The target is a thioredoxin from Fusicatenibacter, a member of a family of small proteins that carry out thiol-disulfide exchange. The site is a stretch of beta strand with its neighboring loops and helices, where basic side chains mingle with hydrophobic ones.

Target sequence: MVEKILDTEIEEKVLKADHPVILDFWNQGCGPCQALGPVLEELSEEEKDIKFYSIRIDEGKEAVKRFRVMAAPTLLFIKGGTVKKKTIGFRSKESIAAVIEEQLRA

The binder is a 118-residue nanobody, numbered sequentially along the chain rather than by an antibody scheme.

Starting sequence: EVQLQESGGGLVQAGGSLRLSCAASGSSISDKIMGWYRQAPGKQREVVAVINDDSEAAYVDSVKGRFTISRDNAKNTVYLQMNSLKPEDTAVYYCNVEPLSLNGEDEWGKGTLVTVSS

Every structure, gain, loss and neutral effect described here is a computational estimate, not a measurement.

At the start, the binder's CDR2 lies along the target strand, with N52 and E56 hydrogen bonding to the backbone of target K86 and I88. Binder D53, D54 and E56 pair with target K85 and R91, while framework V47 and CDR2 V50 rest on target M70. From CDR3, E98 and D106 form salt bridges with target K86 and R68, respectively, and L102 sits against target L15, R66 and F67. Each variant is built on and compared with the template, the best design so far.

I33->F, in CDR1, is predicted to impair binding. The isoleucine rests on target K86, whereas the larger ring also reaches V83 and K85, and binder L102 picks up contacts with target G81 and V83. The added contacts do not explain the loss, and the starting design remains the template.

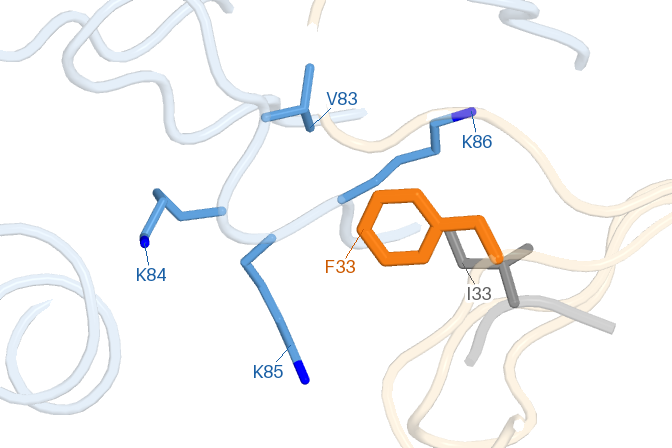
I33->F near target V83, K84, K85 and K86, with the old side chain in gray, the new one in orange and target residues in blue. In every panel, a dashed line is a polar contact in that particular model; a bond that most other predictions lack is treated as absent in the text.

I33->F/E56->D is computed to be strongly unfavorable. This variant combines the ring with a shorter acid in CDR2, where the glutamate touches target I88 and pairs with R91. No reliable complex emerges, so the loss cannot be traced to a particular contact.

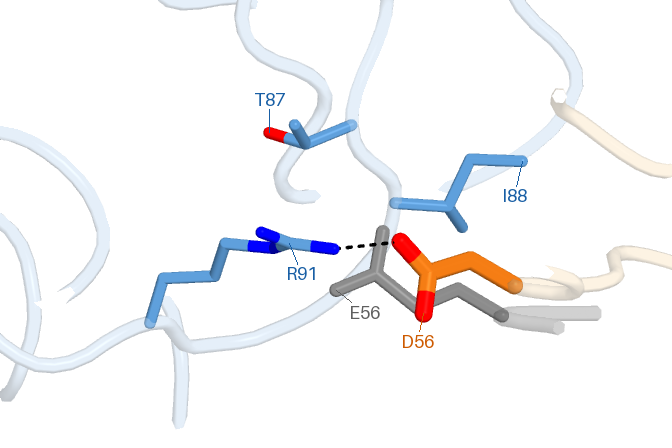
E56->D with target T87, I88 and R91.

E56->D/A57->L is predicted to improve binding and becomes the template. The aspartate keeps everything the glutamate had: a hydrogen bond to the backbone of target I88, packing on that residue and a salt bridge with R91. The leucine, like the alanine before it, only grazes I88. A shorter acid may hold the same partners with less flexibility to give up, but this variant alone cannot divide the credit.

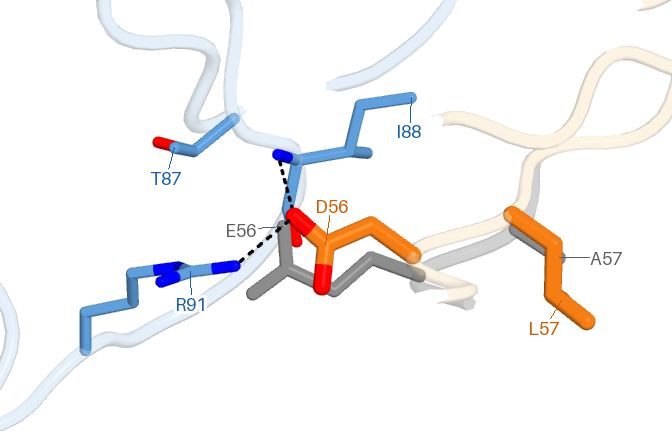
E56->D/A57->L beside target T87, I88 and R91.

A58->S, also in CDR2, is predicted to be highly deleterious. In the template, the alanine's methyl group nestles against target M70 and I88. Serine stays on I88 and hydrogen bonds to its backbone, but leaves M70, and the binder shifts. Despite some new packing on target K85 and I88, binder V50 loses M70, D53 loses its salt bridge with K85, and D54 loses the one with R91. A hydroxyl seems a poor fit for this hydrophobic spot.

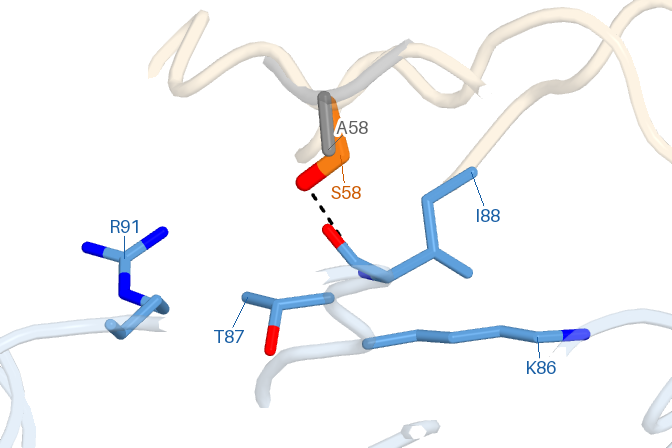
A58->S with target K86, T87, I88 and R91, the old binder laid onto the new pose.

For D106->E in CDR3, the prediction is a large loss of binding. The aspartate forms a salt bridge with target R68, and although glutamate keeps the charge, the variant cannot be placed on the target with confidence. The reach of this acid may matter as much as its charge.

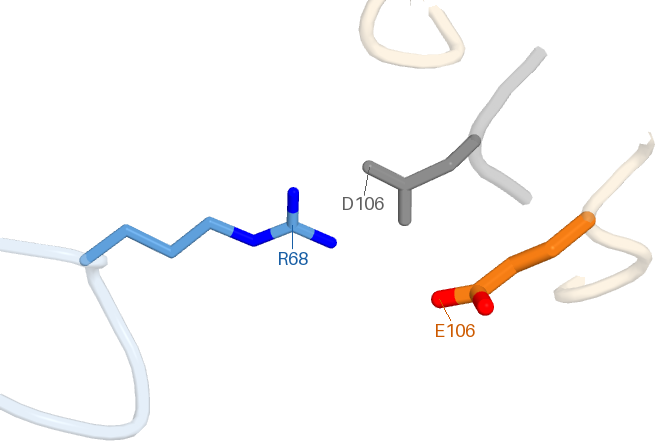
D106->E and target R68, with the variant laid onto the earlier design's pose.

N52->F is computed to be very unfavorable. The CDR2 asparagine hydrogen bonds to the backbone of target K86, something a phenyl ring cannot do. With no dependable model of the complex, a lost bond and excess bulk are both plausible causes.

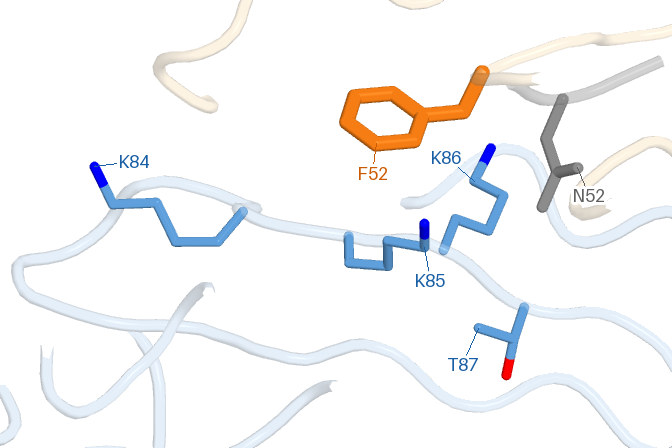
N52->F next to target K84, K85, K86 and T87.

I33->F, now on the template carrying D56 and L57, is predicted to be beneficial and is carried forward. The ring keeps the isoleucine's contact with target K86 and adds I88, a natural hydrophobic partner. On the starting design it lay toward V83 and K85 instead, so its value appears to depend on its surroundings. This variant also differs from the much poorer I33->F/E56->D only by L57, which points to a real role for that leucine.

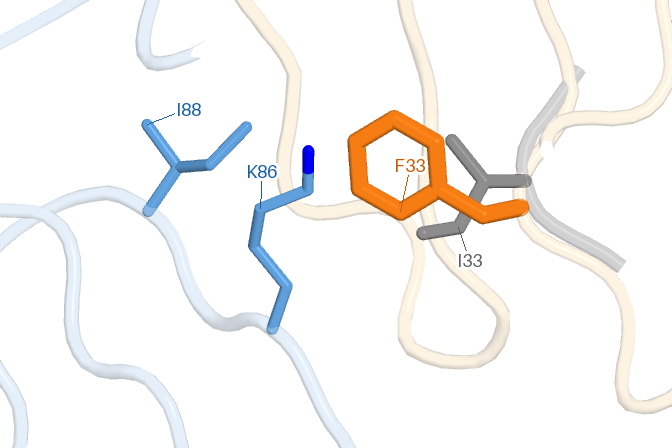
I33->F with target K86 and I88.

L57->M/Y59->A is predicted to impair binding severely. Both binder positions lie at the fringe of the interface, with L57 brushing target I88 and Y59 brushing M70. The variant has no trustworthy pose, and the effects of a more flexible side chain and a missing ring cannot be separated.

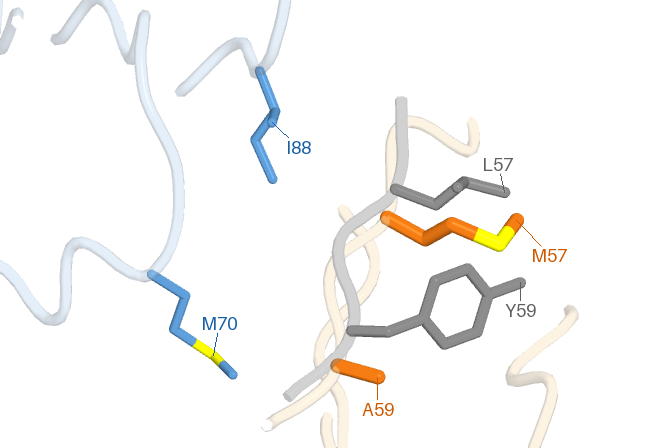
L57->M/Y59->A near target M70 and I88.

On its own, L57->T is computed to be strongly unfavorable. Threonine skims target I88 just as leucine does, so the contacts offer no explanation. One possibility is that leucine helps shape CDR2 in a way that a smaller side chain does not.

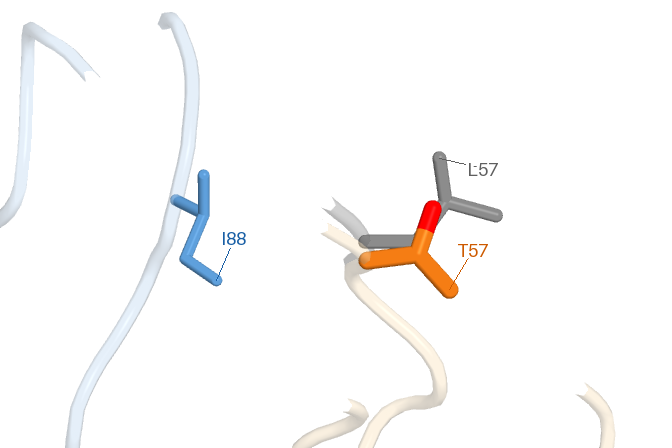
L57->T beside target I88.

A large drop in binding is predicted for D56->E/L102->Y. The restored glutamate keeps the aspartate's contacts with target I88 and R91. In CDR3, tyrosine still lies on target L15 and R66 and adds a hydrogen bond to R66, but gives up the leucine's contact with F67. Binder L100 gains a backbone hydrogen bond with target V83. Losing F67 could be costly, but the tyrosine's effect is not isolated here.

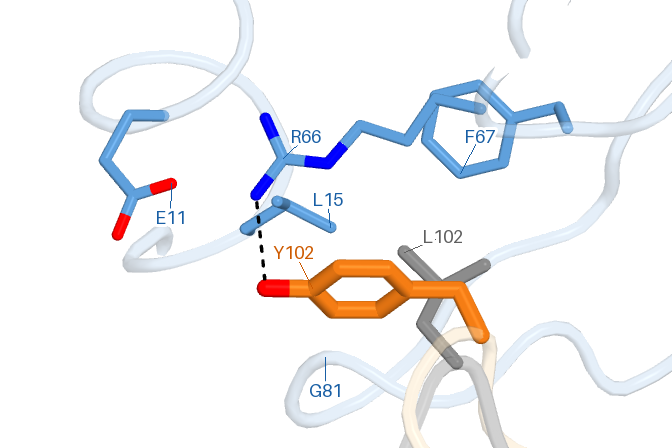
L102->Y among target E11, L15, R66, F67 and G81.

A58->Y is predicted to be highly deleterious. It puts a large aromatic group where a methyl fits against target M70 and I88, and no convincing complex results. There is probably too little room for a ring.

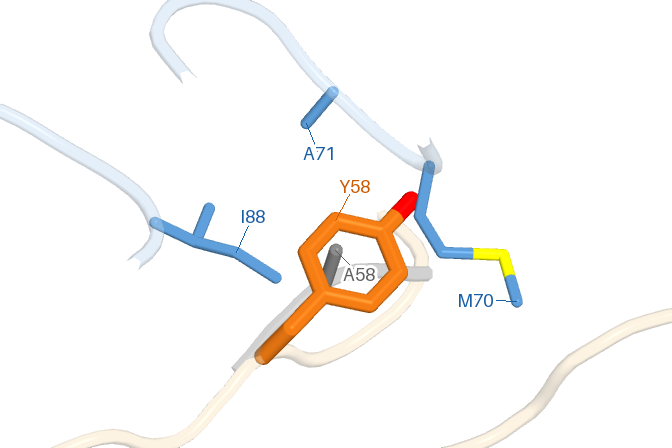
A58->Y with target M70, A71 and I88.

D56->E/L57->V is computed to be very unfavorable. The glutamate retains the hydrogen bond to target I88 and the salt bridge with R91 but no longer packs on I88, which the valine only skirts. Binder F33 spreads onto target V83 and K85, L100 hydrogen bonds to the V83 backbone, and L102 loses R66. The ring's contacts recall those of I33->F on the starting design, which also has E56 and lacks L57.

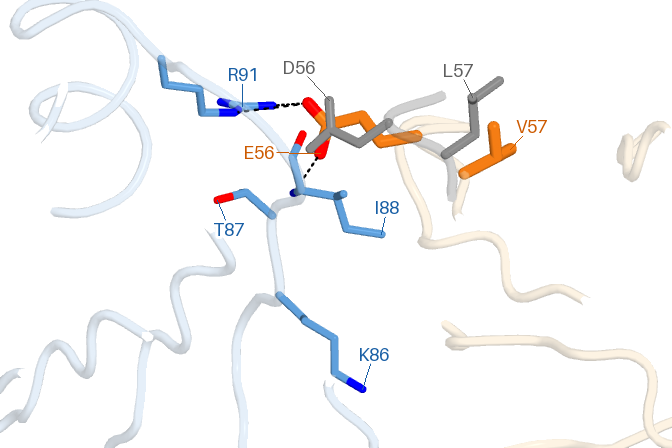
D56->E/L57->V near target K86, T87, I88 and R91.

N52->R/Y59->F is predicted to weaken binding greatly. Arginine replaces the small amide that bonds to the target's K86 backbone and brings a positive charge close to target K85, K86 and R91. Phenylalanine removes a hydroxyl from a residue that hardly reaches target M70. Bulk and repulsion make the arginine the likelier cause, but the pose is uncertain and either substitution could contribute.

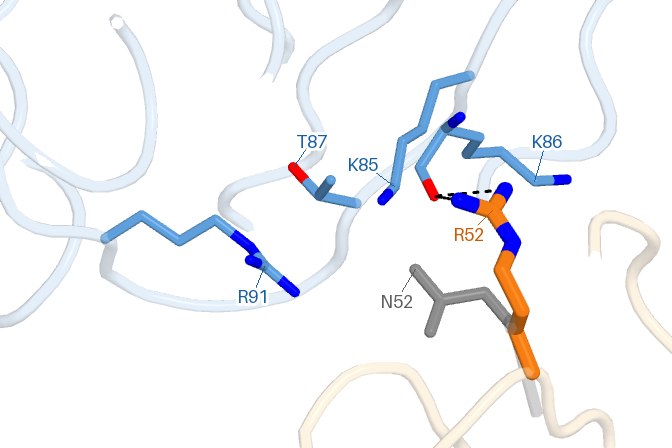
N52->R with target K85, K86, T87 and R91.

Y59->L by itself is predicted to be strongly deleterious, again without a reliable pose. The tyrosine's faint contact with target M70 hardly accounts for so large an effect. It may instead support the nanobody's own structure at the end of CDR2.

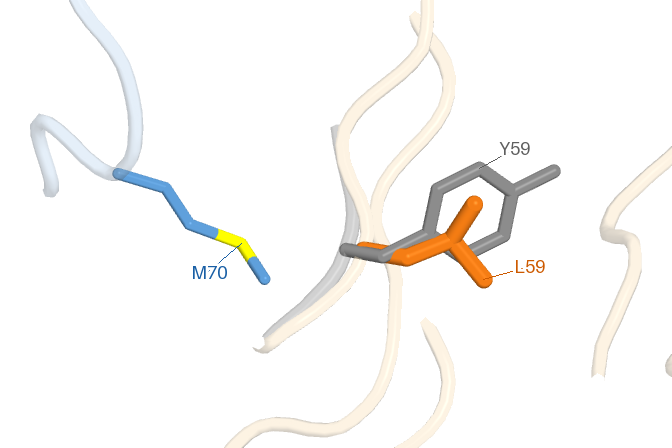
Y59->L near target M70.

L100->I, in CDR3, is computed to be highly unfavorable. Leucine leans on target V83, while isoleucine packs on T82 and meets V83 through a backbone hydrogen bond. The two side chains are the same size, so branching nearer the backbone may be what spoils the fit.

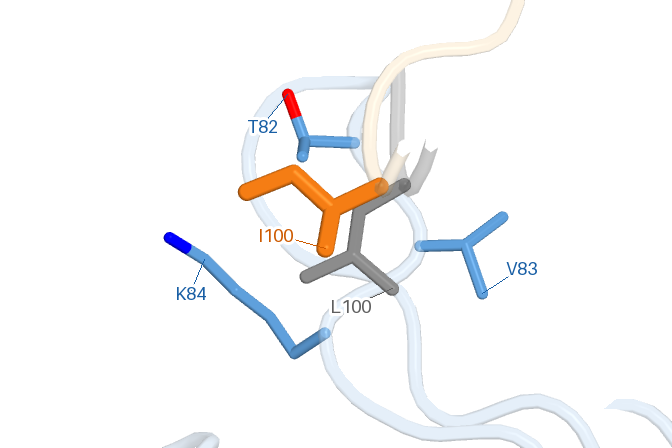
L100->I beside target T82, V83 and K84.

D56->E alone is predicted to impair binding sharply. The glutamate makes the same contacts with target I88 and R91, and the differences appear elsewhere. Binder A58 comes off target M70 and I88, L102 loses R66, and L100 gains the backbone hydrogen bond with V83. This isolates the preference for aspartate on this template and suggests that a longer acid reaches its partners at the expense of the surrounding fit. It could also account for the losses in the paired variants containing D56->E.

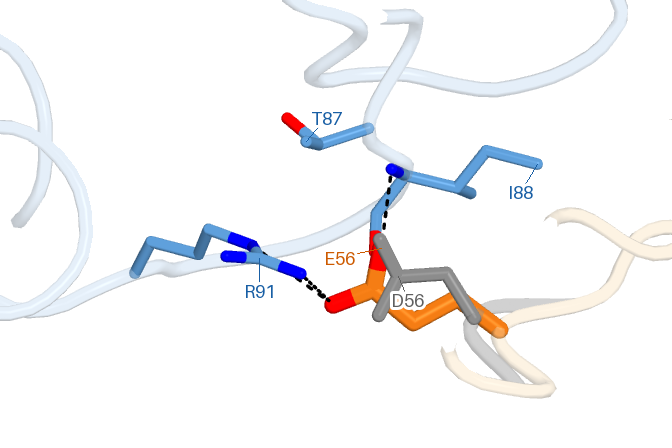
D56->E with target T87, I88 and R91.

With A58->G, the computed effect is strongly unfavorable. Glycine removes the methyl that touches target M70 and I88 and loosens the backbone, and the binder finds no well-defined placement. Together with serine and tyrosine, this suggests a need for a side chain that is both small and nonpolar.

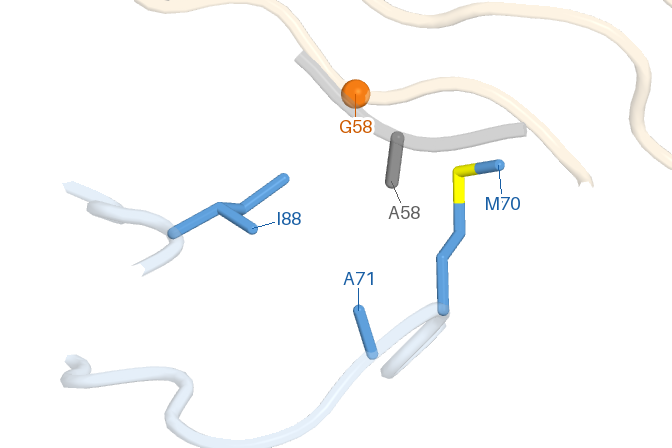
A58->G near target M70, A71 and I88.

F33->L/D56->E is predicted to be very deleterious. The leucine stays on target K86 but lacks the ring's contact with I88. The glutamate keeps the aspartate's interactions and also touches target T87. Since D56->E is already costly alone, the leucine's share is unclear.

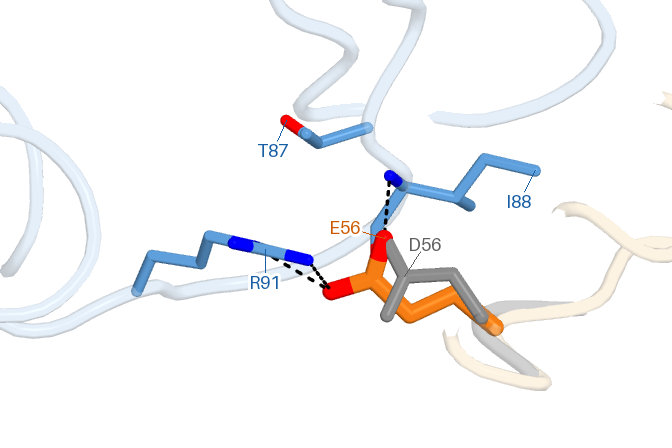
D56->E alongside target T87, I88 and R91.

D31->T/E105->K is predicted to improve binding, and both substitutions are kept. Neither position, one in CDR1 and the other in CDR3, makes a persistent contact with the target before or after. The pair makes the binder less negative and might alter how its loops sit, but the contacts do not explain the gain or show which substitution supplies it.

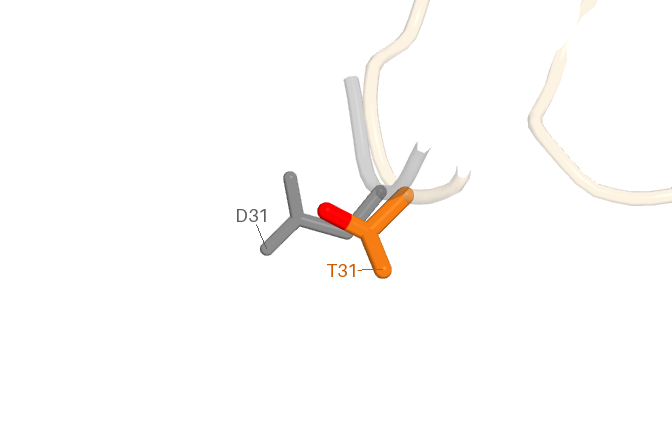
D31->T, with no target residue close enough to be drawn.

That variant is the best design overall, carrying D31->T/I33->F/E56->D/A57->L/E105->K. Its modelled interface is confident, and it is predicted to bind far better than the starting design.

Final sequence: EVQLQESGGGLVQAGGSLRLSCAASGSSISTKFMGWYRQAPGKQREVVAVINDDSDLAYVDSVKGRFTISRDNAKNTVYLQMNSLKPEDTAVYYCNVEPLSLNGKDEWGKGTLVTVSS

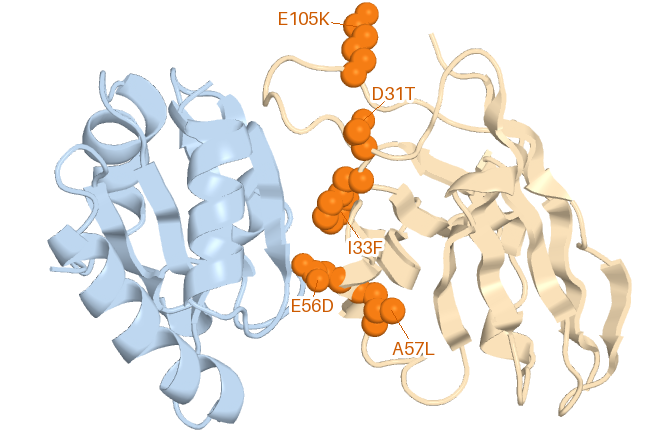
The whole final complex, with the target in pale blue, the binder in pale orange and side chains that differ from the start as orange spheres.

The predictions favor a binder that meets this target's basic residues with well-placed acids: D53 and D54 for target K85, D54 and D56 for R91, E98 for K86, and D106 for R68. At binder positions 56 and 106, aspartate is preferred to glutamate. A small polar side chain, N52, serves the target's K86 backbone, while D56 serves that of I88.

The hydrophobic contacts appear to need equally careful sizing. Binder A58 fits against target M70 and I88, with V47 and V50 also covering M70. F33 is favored against target K86 and I88 once D56 and L57 are in place. Binder L100 suits target V83, and L102 covers the helical patch of L15, R66 and F67. L57 and Y59 are worth keeping despite their slight contact, as is the T31/K105 pair outside the interface.

The predictions argue against bulk at binder position 52, a hydroxyl, ring or glycine at 58, isoleucine at 100, and longer acids at 56 and 106. They also caution against judging a variant by the contacts it adds, since a new hydrogen bond here often comes with lost packing elsewhere.